# Substitutions in a minibinder against anthranilate/aminodeoxychorismate synthase component II

The target is bacterial anthranilate/aminodeoxychorismate synthase component II.

Target sequence: MLLLIDNYDSFTYNLFQYLSELGAEVEVIRNDRATIVELAELKPERVVVSPGPSTPDNAGISVDVVKHFAGKVPVLGVCLGHQCIAQAFGGVVKNAGEIRHGKTSPIHHDGQGVFAGLPQPFEAVRYHSLAVEPETVPDVFDVTARTENGIIMGIKHRDLDVEGVQFHPESIMTEAGKDLLQNFLDKPSQNG

Starting binder sequence: MKLSDIKNYDKLKEIARKEVKKYYPKEPIKLEVKKLDEERVLAFFRYENGALINAAFEFKGNLIHIKVIIEEKKEGLYIEGEAEYKLQ

The two are predicted to dock like this:
């Protein structure tokens, strides 16, 4: 099964629907309703950390979920979840210098990981005012995607199956979004 | 009434159709209902034009809170609506 950590965001519902349509068996648990021990006992094959308000510091157990499952199963972070991934490895999330509310941006990417086989660039919807500070991206990560003005849109751990995207693949405005999620679901899992 | 007491989602489908039509008065081509957890149920609406609309039910004591989220490609539309119901 796929564990989806819900950070109290409406886009978690779209994310659940897309993953389910792609054939995943999804269990949704809010970021304050279980301990890491309880989540580990579920033996998920994959973990997704949802969008959410505020910062990684205020995302309940989401950063700890990333720390625990990294290297054990594939992990994907979306929007806030992407920021939680960066922070779990020592990155810093700060004001992006711009605000996007339901507008699309062209996403320039490296064709690796979840970006494999996707159009270059592709349009993705953004709902954020915070982003990973470029100078703080941990050395273990590659920056896999950016906007034209340099805002980080994707990171991927060099050694572990851990990836994040700042944009919203679960939005219908992100046409490549289901293909991105399928790429994540196609990753091999140790539990499955 | 708790979510666990519900054996059939037809009543929730009726509520979801009613609430969605307040904001999006079109006929869906598919309506699907899925349990999220012990407190929440989702209703998903698909439309011929590609719109995706969900209605999220959250059970809180004797109340059902419903949130409607509407996203449509053509206009970049994003709408949220909310209502509360007492279970009958």
């Amino acid at each position: 099964m796929l564990l989806l950590i819900d950070n109290y965001d409406s886009f978690t519902y779209n994310l659940f629907q897309y993953l389910s349509e792609l054939g995943a068996e999804v269990e949704v648990i809010r970021n304050d309703r279980a301990t890491i021990v309880e989540l580990a006992e579920l033996k998920p094959e994959r973990v997704v950390v949802s969008p959410g308000p505020s910062t990684p510091d205020n995302a309940g157990i989401s950063v700890d979920v990333v720390k625990h499952f990294a290297g054990k199963v594939p992990v994907l972070g979306v929007c806030l979840g992407h920021q939680c991934i960066a922070q779990a490895f020592g990155g810093v999330v700060k004001n992006a210098g711009e605000i996007r509310h339901g507008k699309t941006s062209p996403i320039h990417h490296d064709g690796q990981g979840v970006f494999a086989g996707l159009p270059q660039p592709f349009e993705a919807v953004r709902y954020h005012s915070l982003a990973v500070e470029p100078e703080t991206v941990p050395d273990v990560f590659d920056v896999t995607a950016r906007t034209e003005n340099g805002i980080i849109m994707g990171i991927k751990h060099r050694d572990l199956d851990v990836e994040g995207v700042q944009f919203h693949p679960e939005s219908i405005m992100t046409e490549a979004g289901k293909d991105l999620l399928q790429n994540f679901l196609d990753k091999p899992s140790q539990n499955g | 009434m708790k979510l666990s007491d519900i054996k059939n989602y037809d009543k929730l489908k009726e509520i979801a159709r009613k609430e969605v039509k307040k904001y999006y008065p079109k006929e869906p081509i598919k309506l699907e209902v899925k349990k999220l957890d012990e407190e929440r149920v989702l209703a998903f609406f698909r439309y011929e034009n590609g719109a995706l609309i969900n209605a999220a039910f959250e059970f809180k004591g004797n109340l059902i809170h419903i949130k409607v989220i509407i996203e449509e490609k053509k206009e970049g539309l994003y709408i949220e609506g909310e209502a509360e119901y007492k279970l009958q």

All structures and binding effects described here are computed, not measured.

## D5->E

The binder substitution D5->E leaves predicted binding about the same. Neither acidic side chain makes steady contact with the target from this loop position, and the starting design is retained.

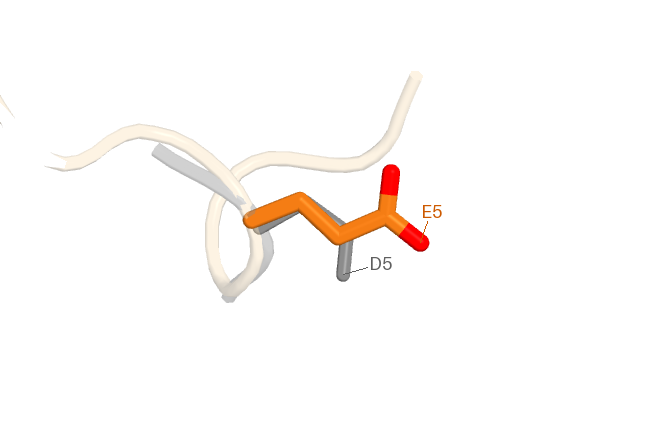
D5->E, with no target residue close enough to draw; close-ups show the old side chain in gray, the new in orange and target residues in blue. In every panel, a dashed line is a polar contact in that particular model; the text counts only contacts that most of the models share.

## R40->H

The R40->H mutant is predicted to bind much more weakly. On binder strand 2, R40 forms a salt bridge with target D6 and packs against target R30 despite their like charges. Histidine, shorter and mostly neutral, packs against and hydrogen-bonds to R30 but loses the D6 bridge. Binder E58 also loses its salt bridge to R30, suggesting that these charges work as a network.

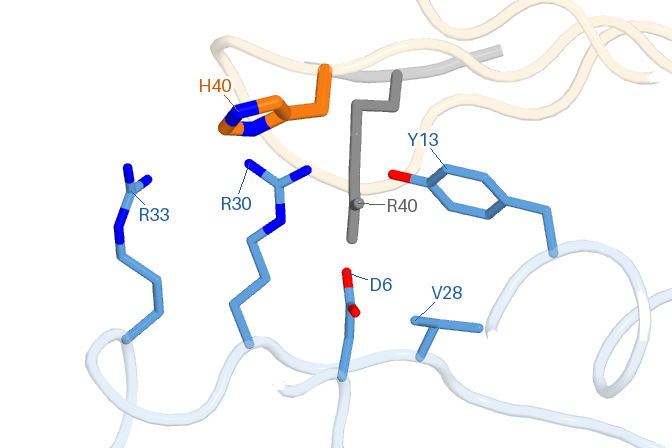
R40->H with target D6, Y13, V28, R30 and R33.

## F44->H

With F44->H, on strand 2, predicted binding is essentially unchanged. Histidine lies against target Q17 as phenylalanine does, so this contact appears to tolerate a more polar ring. Binder E80 gains a hydrogen bond to target S10, but the starting design remains the best so far.

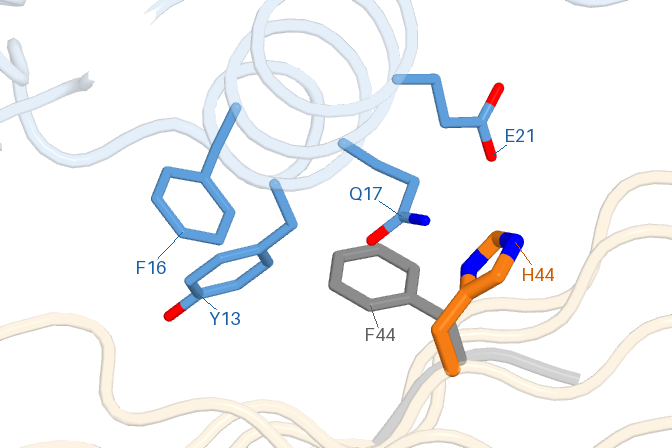
F44->H with target Y13, F16, Q17 and E21.

## R40->D

R40->D gives a mutant predicted to bind much more weakly. No reliable binding arrangement emerges, so its contacts cannot be assigned. Replacing arginine's salt bridge with a negative charge near target D6 is a plausible cause.

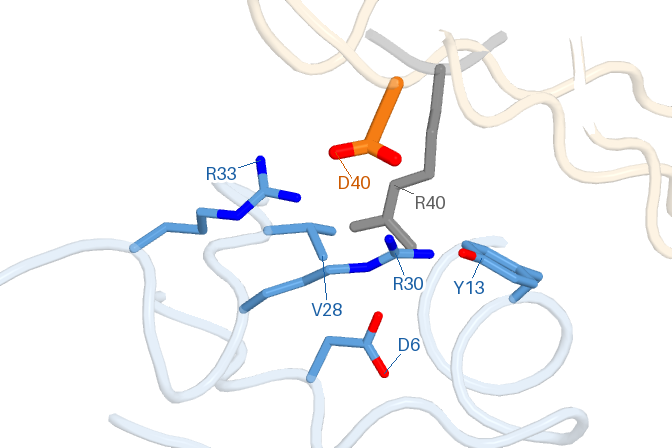
R40->D with target D6, Y13, V28, R30 and R33.

## R40->N

The binder carrying R40->N is predicted to bind much more weakly. Asparagine only grazes target R30 and makes no bridge to target D6. A short, neutral polar group seems unable to replace arginine's reach and charge.

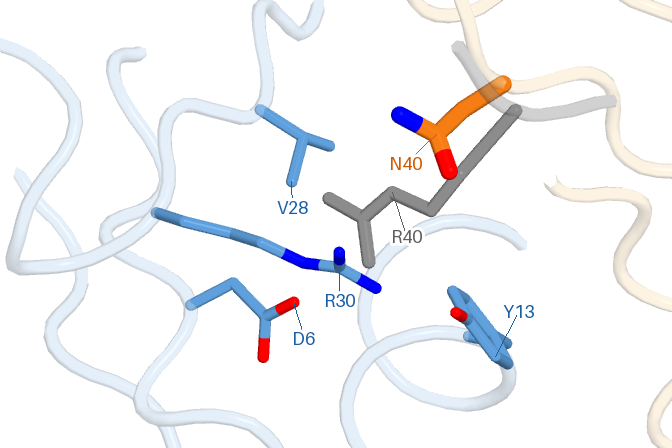
R40->N with target D6, Y13, V28 and R30.

## R40->L

With R40->L, the design is predicted to bind more weakly. Leucine gives up target D6 and R30 and rests on target Y13, which binder L36 stops touching. Binder L52 gains packing against target N14 and Y18. These contacts may soften the loss of the salt bridge without making up for it.

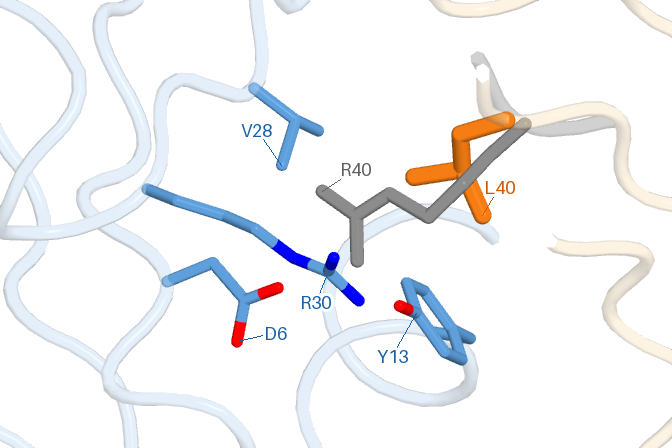
R40->L with target D6, Y13, V28 and R30.

## L42->Y

The strand 2 mutant L42->Y is predicted to bind more weakly. Both side chains pack against Y13 and F16 on a target helix, and the mutant adds contacts elsewhere, including a hydrogen bond from binder K34 to target Q17. The contacts do not explain the decline, though tyrosine may be too bulky for this aromatic patch.

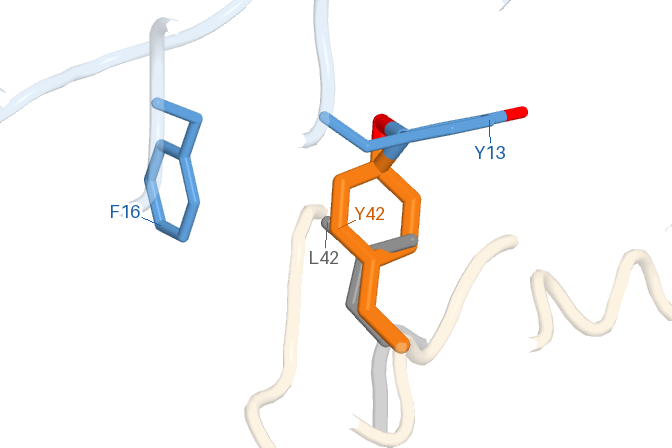
L42->Y with target Y13 and F16.

## F44->M

F44->M yields a design predicted to bind more tightly. Methionine keeps the packing against target Q17 and also reaches target F16. Along the same strand, binder R40 gains a hydrogen bond to target Y13, the F45 backbone gains one to Q17, and R46 packs against target E21. A flexible chain may let the strand settle against the helix better than a phenylalanine or histidine ring does. This mutant becomes the best design so far and the basis for comparison.

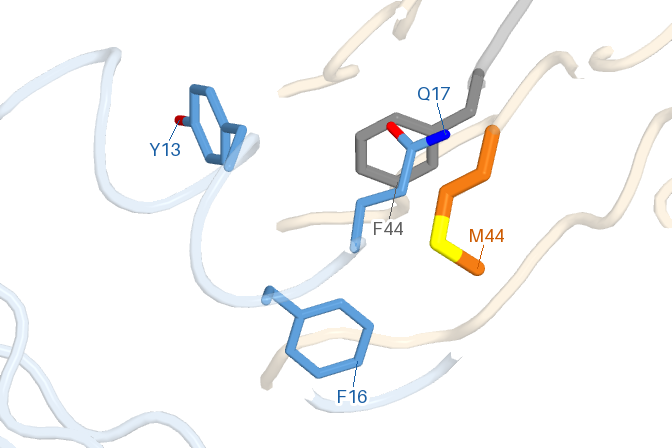
F44->M with target Y13, F16 and Q17.

## D37->M

Adding D37->M, on strand 1, produces a mutant predicted to bind more weakly. Aspartate only brushes target V28, whereas methionine packs against target I29. Binder E38 now engages target R30 and R33, but binder E39 loses its salt bridge to R33 and R46 its packing on target E21. The new contacts apparently do not repay this rearrangement.

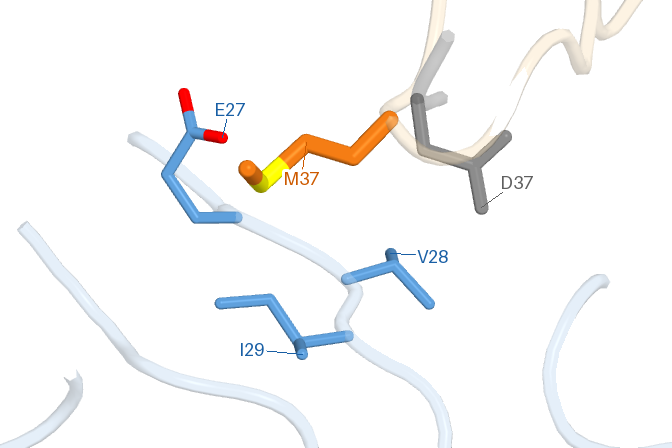
D37->M with target E27, V28 and I29.

## E58->D

The E58->D mutant is predicted to bind much more weakly. From strand 3, glutamate forms a salt bridge with target R30, while aspartate, one methylene shorter, holds no steady contact. Other contacts shift, and the F45 backbone bond to target Q17 disappears. Reach appears to matter here as well as charge.

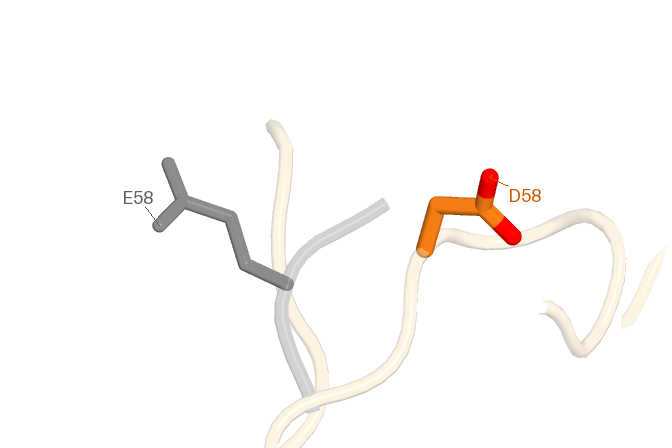
E58->D with the previous binder laid onto the new pose and no target residue close enough to draw.

## L36->G

With L36->G, the binder is predicted to bind much more weakly. This strand 1 leucine packs against target Y13 and F16, whereas glycine makes only glancing contact with target F16 and V28. Binder N54 also loses a hydrogen bond to target Q17. Removing the side chain probably exposes the aromatic patch and may loosen the strand.

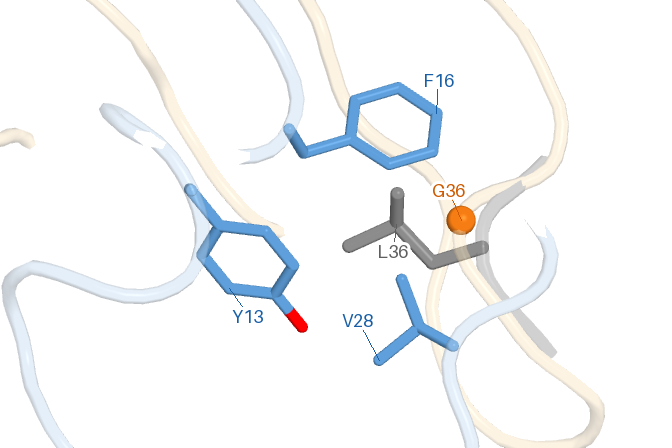
L36->G with target Y13, F16 and V28.

## R40->F

R40->F results in a design predicted to bind much more weakly. Phenylalanine packs against target Y13 but loses arginine's hydrogen bond to it, the salt bridge to target D6 and the packing on target R30. As with leucine, binder L36 loses contact with Y13. Every replacement tried here lacks the D6 bridge, a likely shared weakness.

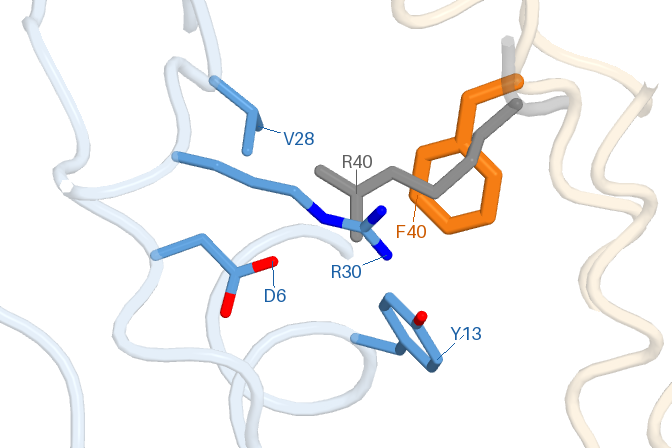
R40->F with target D6, Y13, V28 and R30.

## F45->K

The strand 2 mutant F45->K is predicted to bind much more weakly, and no dependable pose is found. F45 contacts target Q17 through a backbone hydrogen bond, which lysine could in principle also make. Since its neighbors M44 and R46 face the target, the ring probably points into the binder, where a charge could disrupt the fold.

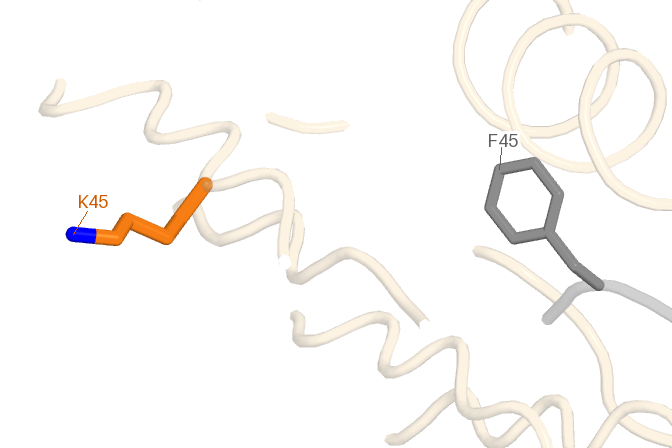
F45->K laid onto the earlier design's pose, with no target residue close enough to draw.

## E72->D

With E72->D, on strand 4, the design is predicted to bind more tightly. Either side chain only skims target I172 and M173, and binder K73 loses a salt bridge to target E175, so the contacts do not account for the gain. This mutant, which retains F44->M, becomes the best design so far.

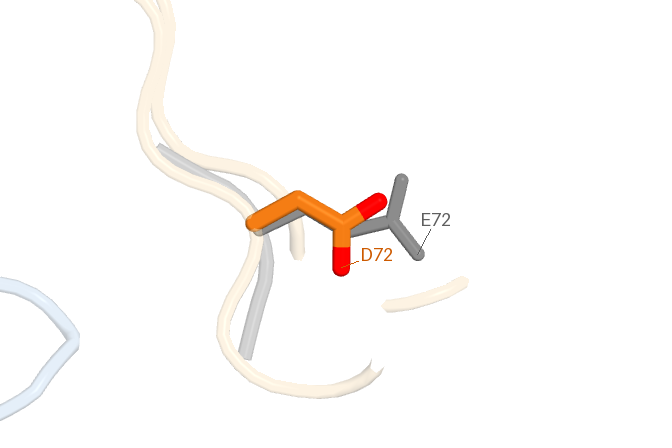
E72->D, with no target residue close enough to draw.

## K34->Y

The K34->Y mutant is predicted to bind more weakly. Lysine and tyrosine both pack against target F16 from strand 1, so the ring adds no new partner. Binder Y78 loses its packing on target F11, which may contribute to the decline.

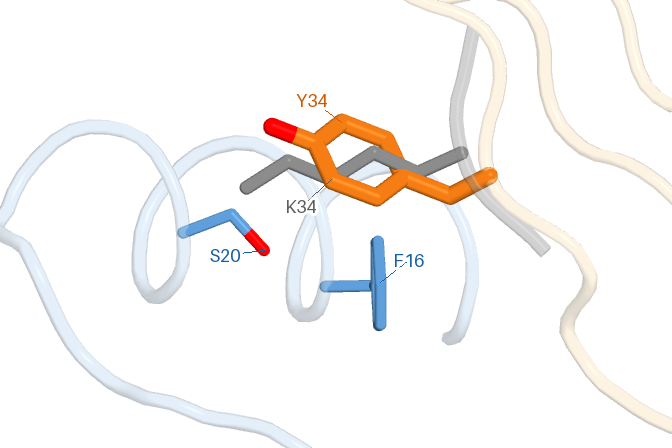
K34->Y with target F16 and S20.

## D72->L

D72->L gives a design predicted to bind more weakly. Like aspartate, leucine makes only marginal contact with target I172 and M173. Binder L77 gains contacts with target F11 and Y127, while N54 and the F45 backbone lose their hydrogen bonds to target Q17. The effect is probably indirect, through how the sheet sits on the target.

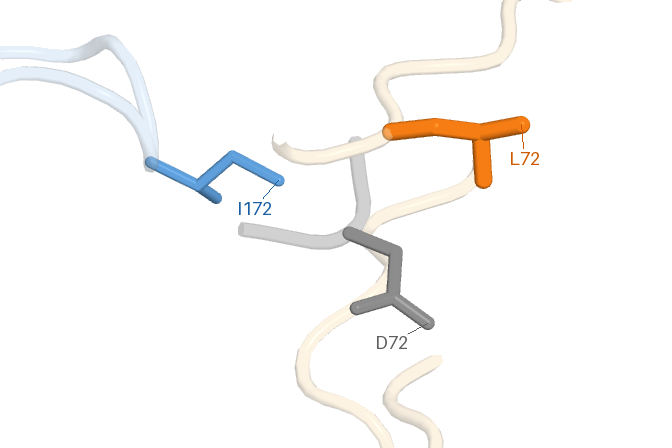
D72->L with target I172.

## Final design

The best design overall combines F44->M and E72->D. It is predicted to bind much more tightly than the starting design, and its interface is modelled with confidence.

Final binder sequence: MKLSDIKNYDKLKEIARKEVKKYYPKEPIKLEVKKLDEERVLAMFRYENGALINAAFEFKGNLIHIKVIIEDKKEGLYIEGEAEYKLQ

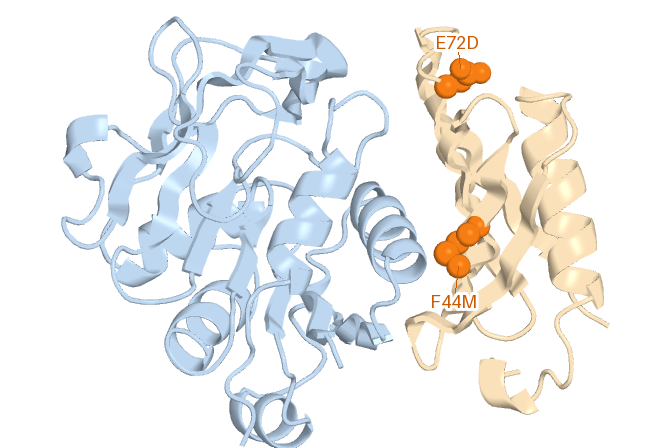
The final complex, with the target in pale blue, the binder in pale orange and side chains that differ from the start as orange spheres.

## What the predictions favor

The predictions favor a sheet that covers target Y13, F16 and Q17 with medium-sized nonpolar side chains: leucine at binder positions 36 and 42, and flexible methionine at 44. Beside this patch they favor long charged residues, with R40 reaching target D6 and E58 reaching target R30. Away from close side-chain contact with the target, they favor phenylalanine over lysine at 45 and aspartate over glutamate or leucine at 72.

The modelled interface also includes salt bridges from binder E39 to target R33 and from R46 to target E21. Binder N54 hydrogen-bonds to target N14 and Q17, and E71 to target N14 and S171, while L52 and K73 pack against target I172. These binder positions were not varied, so their requirements are untested.

The predictions argue against replacing R40, shortening E58, removing the side chain at 36, or introducing tyrosine at 34 or 42 or methionine at 37. Added contacts alone are a poor guide, especially when they come at the cost of an existing salt bridge or hydrogen bond.